Student: The target is UPF0045 protein ECM15 from Eremothecium gossypii: MSKLHTLVDICMVPLGTSSPSVSDYVTKIEKRIRESHLKSTMHSFGTTIEGPWDEVMSLIGQLHEYSHELGYVRIHTEMRLGTRTDKQQTAQDKVDVVEKKLSDY

The starting antibody Fv, numbered sequentially along each chain, is: VH: QVQLVQSGAEVKKPGSSVKVSCKASGGTFRGYVNNWVRQAPGQGLEWMGGISLLLDFANYAQKFQGRVTITADKSTSTAYMELSSLRSEDTAVYYCARDERSEHSYYYAIAVWGQGTTVTVSS VL: QSVLTQPPSASGTPGQRVTISCSGSSSNIGGNDVNWYQQLPGTAPKLLIYDGKKRPSGVPDRFSGSKSGTSASLAISGLQSEDEADYYCAALDYYTYKWVFGGGIKLTVL

Backbone model:
């Protein structure tokens, strides 16, 4: 069991559907993410989730189960996941640091 | 809007345990954290822990780690807090409280509070 | 020894503006928004401000919140006698997902 603080960006895509549009699916996934206690931020290519490793991974597993409950038989998920142990830094801190450095140029 | 109703007052002896229940009604029992906050006489609010209802992960304040157990039963919409090895310092009002989130808001707030359960620990 | 620091008391006169402070750290106030609670004697706490500055339905607009870095403030304008209460700040720690409360501040309306 790991409490390692995790920042993950996730994009879940159902495969083999009859429609190229997935907005209804994405809406249902986002709603389920927001029903969790984990901090999340939706953006154009996916959703960033922040929290302890075990809790983040448990949520992702539940999102796959939920997808299958909805009738989607194959799910492809892309994730970029990062951890660090040398300092505490939020997802927003990463953006703020860059923005501050840009303003110094 | 969810309402939280807690079990009644308890008088306990040192060294025993107490289990307080918190039943939710009038709302959706999903994705929220059910928290426990206590307040000793004349003292401030003290968070003891909470349980993520979707993921079933309990999180405890360091002070109570090892003495507190928080659980939830989704079938009855009831959360429980059990505090063991009671001491006189555990005399307090114990609140259950639920955070609230909306699909349009990304905030954390303990918003809905139960009526409180008085636990008195005396010899 | 509260993780969030509040002065123990504050006072004001009816009609005036009072500001109540709360100081924390980068992992709590700096990482998440601050909530404020009002507690009248013998009652459960009531959420007064959430998400740093938003008011729940039924809370007068004379209550306002603000945040700067790791500090937050609750302002009460047009102070009324019924505002005499204990006030708590609270935040969720970003890394541990544990709530921390201030020690509370007793507001006296003179």
């Amino acid at each position: 069991m790991s409490k390692l603080h995790t920042l993950v960006d996730i994009c879940m895509v159902p495969l083999g559907t009859s429609s190229p549009s997935v907005s209804d699916y994405v809406t249902k996934i986002e709603k389920r993410i927001r029903e969790s206690h984990l901090k999340s931020t939706m953006h154009s290519f996916g959703t960033t989730i922040e929290g302890p490793w075990d809790e983040v991974m448990s949520l992702i597993g539940q999102l796959h189960e939920y997808s299958h409950e909805l009738g989607y038989v194959r799910i492809h998920t892309e994730m970029r996941l990062g951890t660090r142990t040398d300092k505490q830094q939020t997802a927003q801190d990463k953006v703020d640091v860059v923005e501050k450095k840009l303003s110094d140029y | 809007q969810v309402q939280l109703v807690q079990s009644g007052a308890e008088v306990k002896k040192p060294g025993s345990s107490v289990k307080v229940s918190c039943k939710a009604s009038g709302g959706t029992f999903r994705g929220y954290v059910n928290n426990w906050v206590r307040q000793a006489p004349g003292q401030g609010l003290e968070w003891m822990g909470g349980i993520s209802l979707l993921l079933d992960f309990a999180n405890y304040a360091q002070k109570f780690q090892g003495r507190v157990t928080i659980t939830a039963d989704k079938s009855t919409s009831t959360a429980y807090m059990e505090l063991s090895s009671l001491r006189s310092e555990d005399t307090a009002v114990y609140y259950c409280a639920r955070d609230e989130r909306s699909e349009h808001s990304y905030y954390y707030a303990i918003a809905v509070w139960g009526q409180g359960t008085t636990v008195t620990v005396s010899s | 020894q509260s993780v969030l620091t509040q002065p123990p008391s504050a006072s004001g006169t009816p009609g005036q503006r009072v500001t109540i402070s709360c100081s924390g750290s980068s992992s709590n106030i700096g990482g998440n928004d601050v909530n404020w609670y009002q507690q009248l004697p013998g009652t459960a706490p009531k959420l007064l401000i959430y998400d740093g500055k938003k008011r729940p339905s039924g809370v007068p607009d004379r209550f306002s919140g603000s945040k700067s870095g790791t500090s937050a403030s609750l302002a009460i304008s047009g102070l009324q006698s019924e505002d005499e209460a204990d006030y708590y700040c609270a935040a969720l720690d970003y890394y541990t997902y544990k709530w921390v409360f201030g020690g509370g501040i007793k507001l006296t309306v003179l």

Tutor: The structures, and every verdict on whether binding rises, falls or holds, are computed rather than measured.

Student: In the first round, do heavy E103->H, light N32->D and light Y95->T do anything to binding at all?

Tutor: Yes, they are predicted to weaken it. Light T95 loses the tyrosine's contacts with target H5, Q88 and Q89, heavy H103 loses a backbone hydrogen bond to target R34, and the binder shifts. Light D32 forms a salt bridge with target K87 but sits near the acidic E50 and D93. Lost packing and repulsion may both contribute.

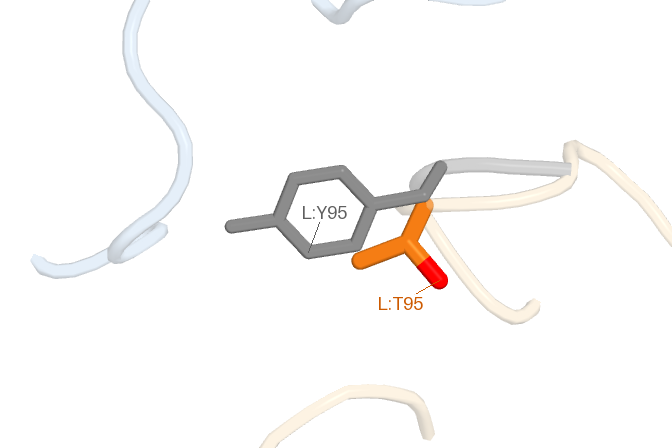
Light Y95->T, old binder overlaid on the new pose, with the old side chain gray, the new orange, and no target residue (otherwise blue) close enough to draw. Only one of the repeated predictions is pictured each time, with dashes for its possible hydrogen bonds; only those that persist from model to model count as bonds in the text.

Student: What is your verdict on heavy G31->S with heavy R101->V: help, hindrance or neither?

Tutor: A large predicted hindrance. Heavy G31 grazes target E35 and S36, and heavy R101 hydrogen-bonds to the backbone of that serine. The variant cannot be placed reliably, so no new contacts explain the drop.

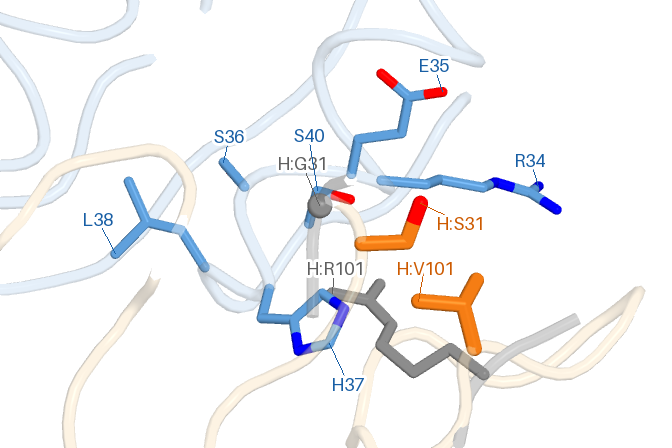
Heavy R101->V and G31->S beside target R34 through L38 and S40.

Student: Do heavy L55->Y, heavy R101->D and light Y94->Q make this a weaker binder?

Tutor: Yes, much weaker in the prediction. Heavy L55 lies against target H37, E55 and L59, while light Y94 hydrogen-bonds to target H5 and E50. Disturbing both patches while reversing the charge at heavy 101 may be too much, but the new arrangement is too uncertain to tell.

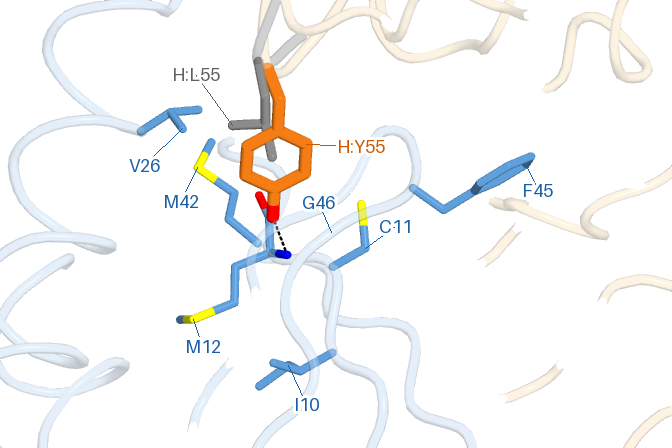
Heavy L55->Y, old binder overlaid on the new pose, with target residues including M12, M42 and F45.

Student: Does the variant with heavy R101->Y and light Y95->L bind less or more avidly?

Tutor: Less avidly, as modelled, so the start remains the working design. Heavy Y101 trades the bond to target S36 for packing against E35. Light L95 leaves target H5, Q88 and Q89 for T85 as the binder moves. Both replacements of light Y95 accompany losses, suggesting its ring matters, though neither comes alone.

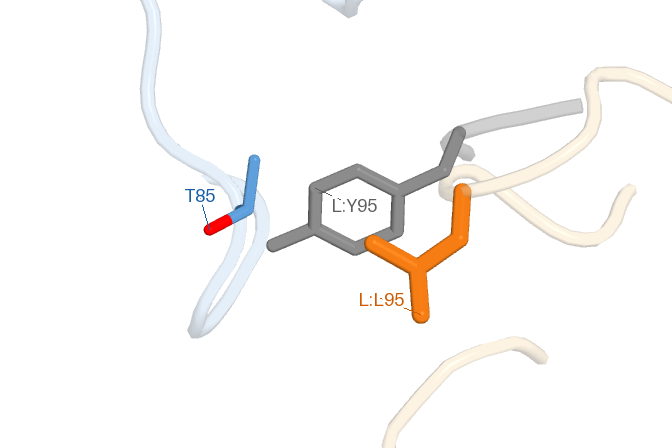
Light Y95->L near target T85, old binder overlaid on the new pose.

Student: Could heavy L55->I, E100->A and Y106->Q, with light Y97->H, cost the binder some grip?

Tutor: No, the predicted grip tightens, and this becomes the working design. Heavy I55 keeps target H37, E55 and L59 and adds S58. Heavy Q106 leaves target R34 to rest on K39 and hydrogen-bond to the S40 backbone. Light H97 gives up the tyrosine's bonds to the target backbone but stays on P52 and bonds to E55, whose carboxylate suits a histidine donor. Heavy 100 has no lasting contact either way. No single substitution can take the credit.

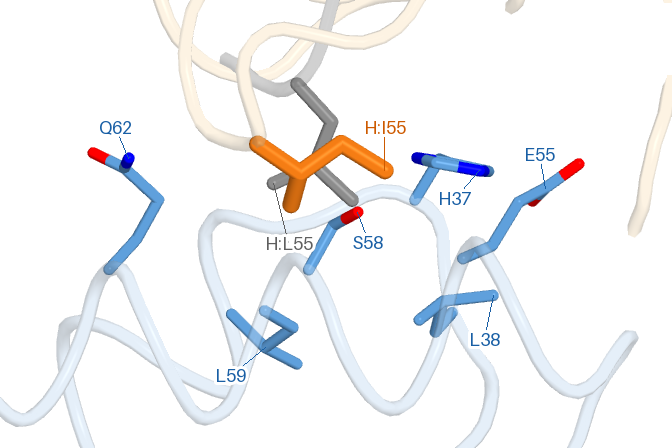
Heavy L55->I among target H37, L38, E55, S58, L59 and Q62.

Student: Say we introduce heavy F57->Y, heavy R101->K and light D33->G. Gain, loss or no real change?

Tutor: No real change is predicted, so they are set aside. Heavy Y57 adds target M1 to D54 and E55, and heavy K101 bonds to the target backbone at R34 and L38 as well as S36. Light 33 stays out of contact. Losses elsewhere, including light Y94's bond to target H5, may offset these gains.

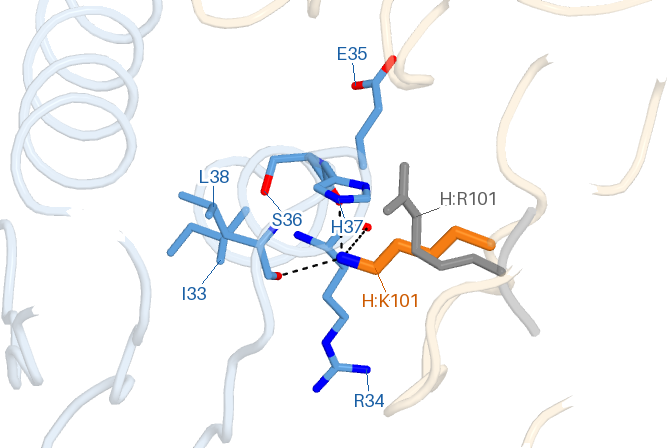
Heavy R101->K beside target I33 through L38.

Student: Do heavy R30->L, F57->H, R101->H and Q106->Y affect binding at all?

Tutor: Yes, computed binding weakens. Heavy L30 removes a positive charge near target R32, but heavy H57 loses target D54, and heavy H101 loses the bond to target S36. In a shifted pose, heavy Y106 leaves target K39 and S40 for K31, R34 and E35. The lost bonds to the backbone may outweigh any relief from repulsion.

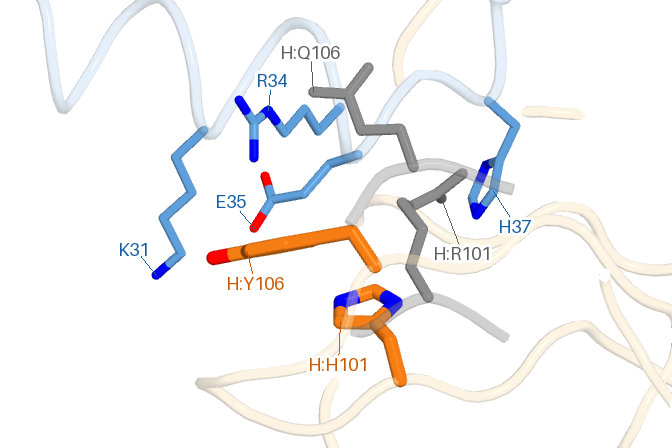
Heavy Q106->Y and R101->H with target K31, R34, E35 and H37, old binder overlaid on the new pose.

Student: Are heavy A100->E and R101->P a help, a hindrance or neither?

Tutor: Neither, really, by prediction, and the working design stands. Heavy 100 still has no stable partner, and proline, which cannot donate a hydrogen bond, loses target S36 and H37. The arginine's contacts therefore look dispensable in this design.

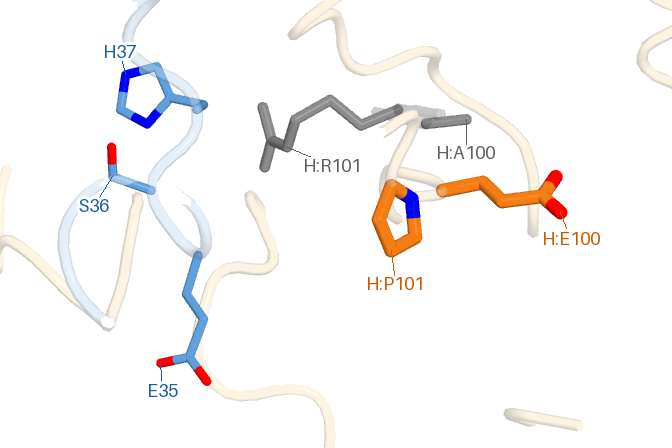
Heavy R101->P and A100->E near target E35, S36 and H37.

Student: I wonder whether heavy D56->S and Q106->Y make a weaker binder.

Tutor: Not weaker, just about equivalent as modelled, and neither is kept. Heavy 56 only brushes target Q62 either way. Heavy Y106 keeps target K39 and exchanges the backbone bond at S40 for one at R34, plausibly an even trade.

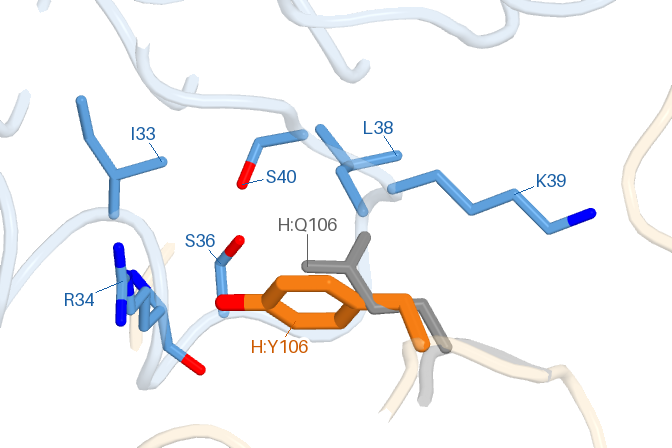
Heavy Q106->Y with target residues including R34, K39 and S40.

Student: With heavy F57->V and Y108->Q, plus light S26->N and Y94->Q, is binding less or more avid?

Tutor: About equally avid in the prediction, so nothing carries forward. Heavy V57 still meets target D54 and E55, and heavy Q108 bonds to the backbone of target H37. Light N26 loses target Q88, while light Q94 leaves target H5, Q88 and Q89 for T90. The binder shifts, and new contacts may compensate.

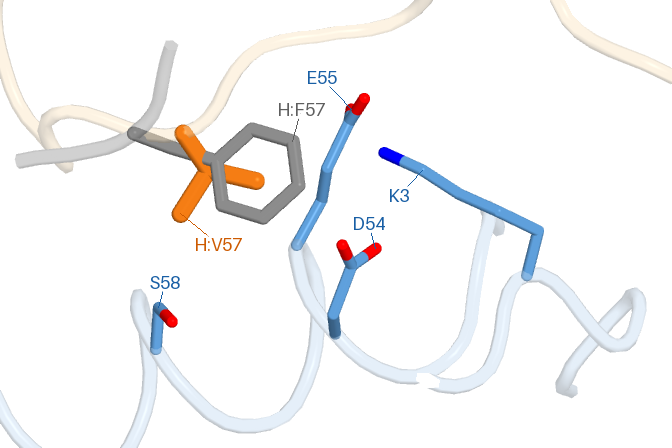
Heavy F57->V beside target K3, D54, E55 and S58.

Student: Could heavy R101->M, heavy Y108->R and light D33->G loosen the grip?

Tutor: No, the modelled grip stays much as before, and the working design is unchanged. Heavy M101 loses the bond to target S36 but lies along H37, L38 and K39, so packing may stand in for it. Heavy R108 keeps target H37 and drops K39, while light 33 still has no partner.

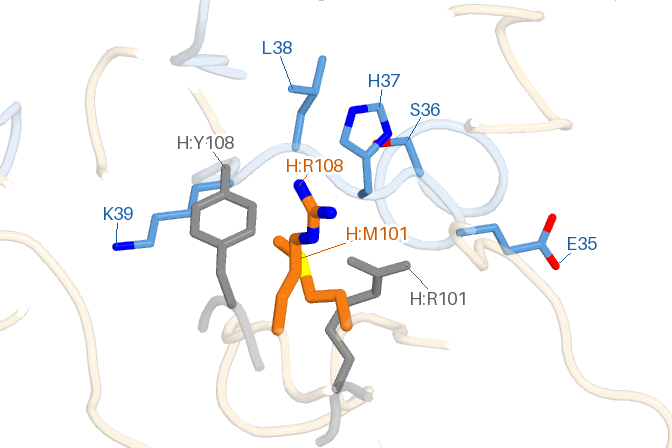
Heavy R101->M and Y108->R along target E35 through K39.

Student: Suppose we make heavy V33->A and I55->H. Gain, loss or no real change?

Tutor: A large predicted loss. Both original side chains press against target H37, and heavy I55 also reaches target E55, S58 and L59. Shrinking one and making the other polar may undo a hydrophobic patch, though there is no trustworthy pose to confirm it.

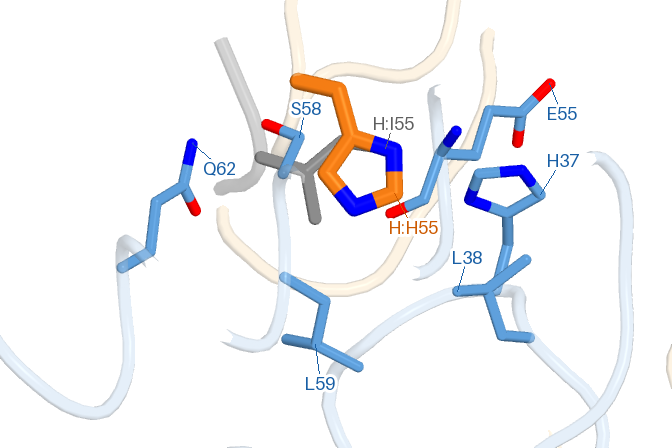
Heavy I55->H with target residues including H37, E55, S58 and L59.

Student: Does light N32->G alone do anything to binding?

Tutor: Yes, it strengthens predicted binding and joins the working design. The asparagine only skims target K39, glycine makes no lasting contact, and heavy Y108 loses its packing on that lysine. The credit belongs to this substitution, but the contacts don't explain it. Glycine may let the loop settle more comfortably.

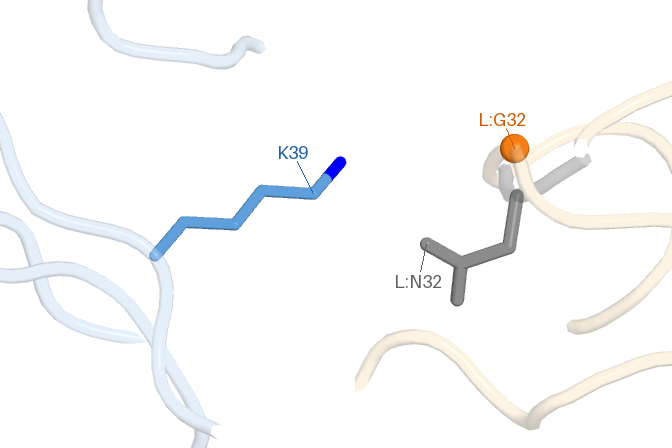
Light N32->G near target K39.

Student: What is your verdict on heavy F57->Y, R101->K and Y108->R?

Tutor: A slight predicted help, and all three are kept. Heavy Y57 retains target D54 and E55, and heavy R108 retains target H37. Heavy K101 replaces a bond to the target backbone at E35 with bonds at R34, S36 and L38, whose carbonyls suit lysine's ammonium group. Each substitution also appears in a neutral round, so the benefit seems to depend on context.

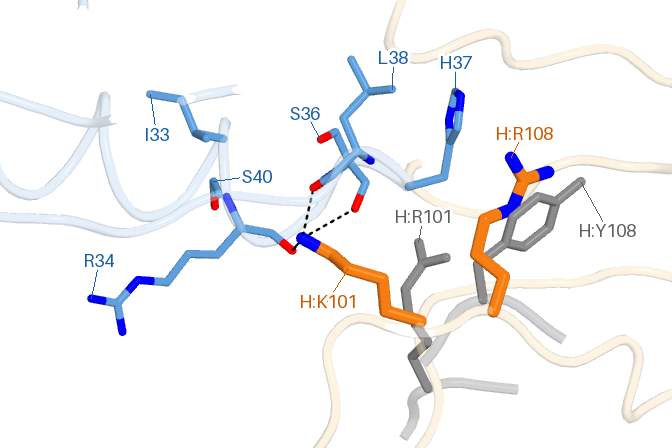
Heavy R101->K and Y108->R with target residues including R34, S36, H37 and L38, old binder overlaid on the new pose.

Student: Would heavy G31->I with light G31->L make a weaker binder?

Tutor: Yes, weaker as computed. Heavy I31 now rests on target E35 and light L31 on target T90, where the glycines offer only glancing contacts. However, light S26 loses its backbone bond to target Q88, and heavy Y107 loses target K39. Added bulk may displace useful neighbours.

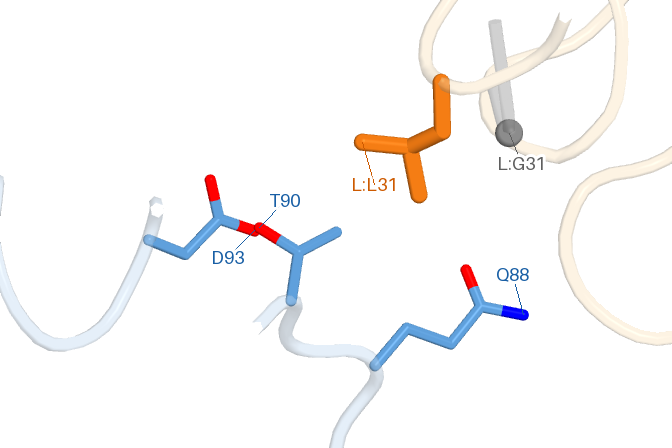
Light G31->L near target Q88, T90 and D93.

Student: Does a variant with heavy N59->Y and Y107->Q bind less or more avidly than the working design?

Tutor: Less avidly, by prediction. Heavy 59 goes from grazing target E55 to hydrogen-bonding with it and H37, but heavy Q107 largely loses target K39, and heavy K101 stops packing against target L38. New hydrogen bonds may not repay the loss of a ring lying against lysine's long side chain.

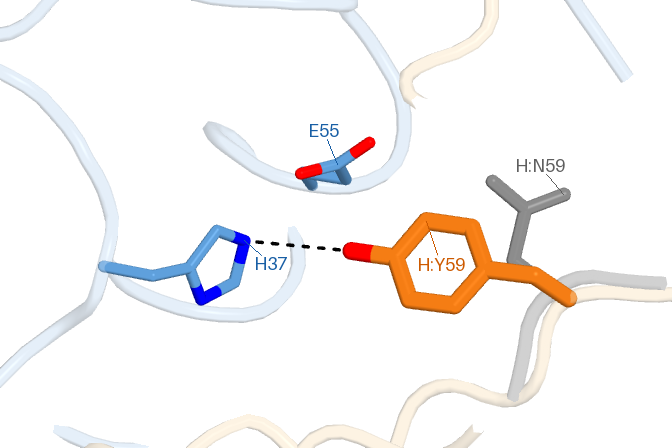
Heavy N59->Y beside target H37 and E55.

Student: Could heavy G31->I with heavy L53->V cost some grip?

Tutor: No, the predicted grip tightens slightly, and both enter the working design. Heavy I31 again settles against target E35, heavy 53 has no regular contact either way, and heavy D56 gains packing against target Q62. The earlier loss with heavy I31 may thus come from light L31, although heavy V53 could also make the difference.

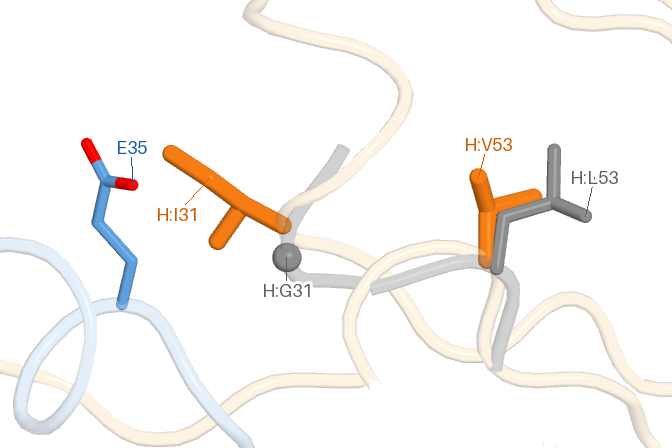
Heavy G31->I and L53->V with target E35.

Student: Say we combine heavy L54->H and Q106->A with light H97->W and K98->Y. Gain, loss or neither?

Tutor: A large computed loss, with no dependable pose. Heavy L54 normally covers target R32, E35 and S36, heavy Q106 holds target K39 and S40, and light H97 bonds to target E55; light K98 has no stable contact. Alanine cannot make glutamine's bond and tryptophan may crowd its site, but the cause is unresolved.

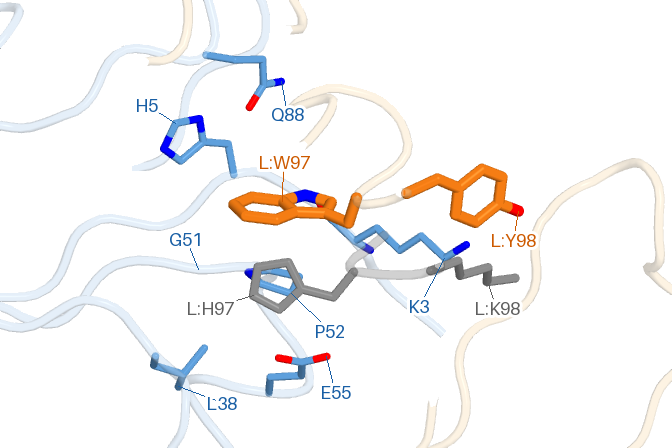
Light H97->W and K98->Y with target residues including L38, P52 and E55.

Student: Do heavy D56->N and D99->E do anything to binding?

Tutor: Yes, they are expected to weaken it, so neither is kept. Heavy N56 loses target Q62. Heavy 99 has no steady partner before or after, yet heavy K101 loses its packing against target H37 and L38, perhaps because the longer acid disturbs their shared loop.

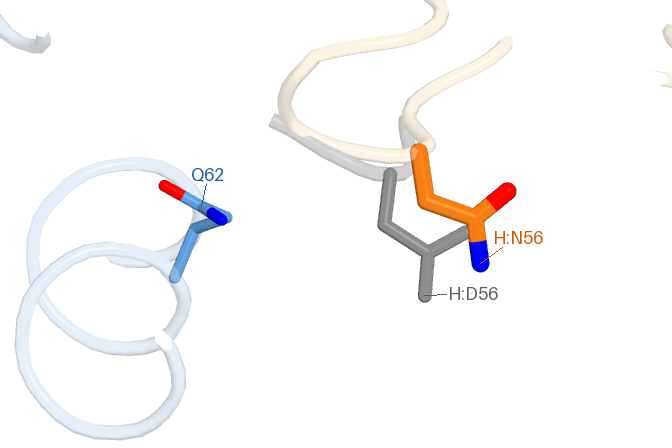
Heavy D56->N near target Q62.

Student: Which design is best overall?

Tutor: The one carrying heavy G31->I, L53->V, L55->I, F57->Y, E100->A, R101->K, Y106->Q and Y108->R, with light N32->G and Y97->H. It is predicted to be far better than the start, with moderate confidence in its interface. Its sequence is: VH: QVQLVQSGAEVKKPGSSVKVSCKASGGTFRIYVNNWVRQAPGQGLEWMGGISVLIDYANYAQKFQGRVTITADKSTSTAYMELSSLRSEDTAVYYCARDAKSEHSQYRAIAVWGQGTTVTVSS VL: QSVLTQPPSASGTPGQRVTISCSGSSSNIGGGDVNWYQQLPGTAPKLLIYDGKKRPSGVPDRFSGSKSGTSASLAISGLQSEDEADYYCAALDYYTHKWVFGGGIKLTVL

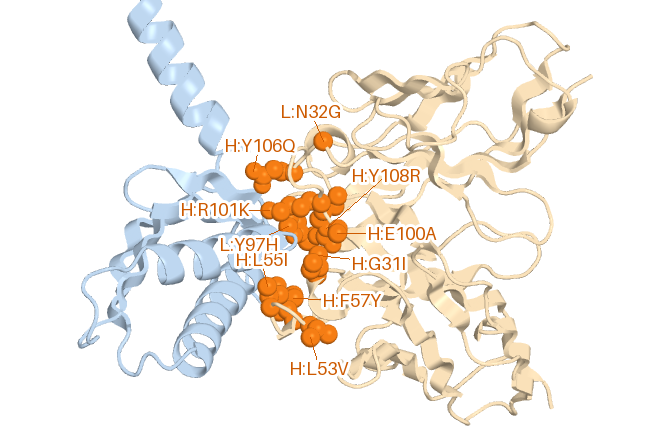
The final complex, target pale blue and binder pale orange, with side chains that differ from the start as orange spheres.

Student: So what does this target want from a binder?

Tutor: The predictions favor aliphatic side chains around target E35 to H37, supplied by heavy I31, V33, L54 and I55. They favor hydrogen-bond donors facing the target backbone at L38 and S40, here heavy K101 and Q106, though both positions tolerate alternatives. Rings cover much of the rest: heavy Y107 on target K39, light H97 on target P52 and E55, and light Y95 and the more replaceable Y94 on target H5 and Q88. Glycine is preferred at light 32.

The cautions all come from combined substitutions. The predictions disfavor polar rings at heavy 54 and 55, shrinking heavy V33, removing the ring at light 95 or heavy 107, bulk at light 31, and an acid at light 32 near target E50 and D93.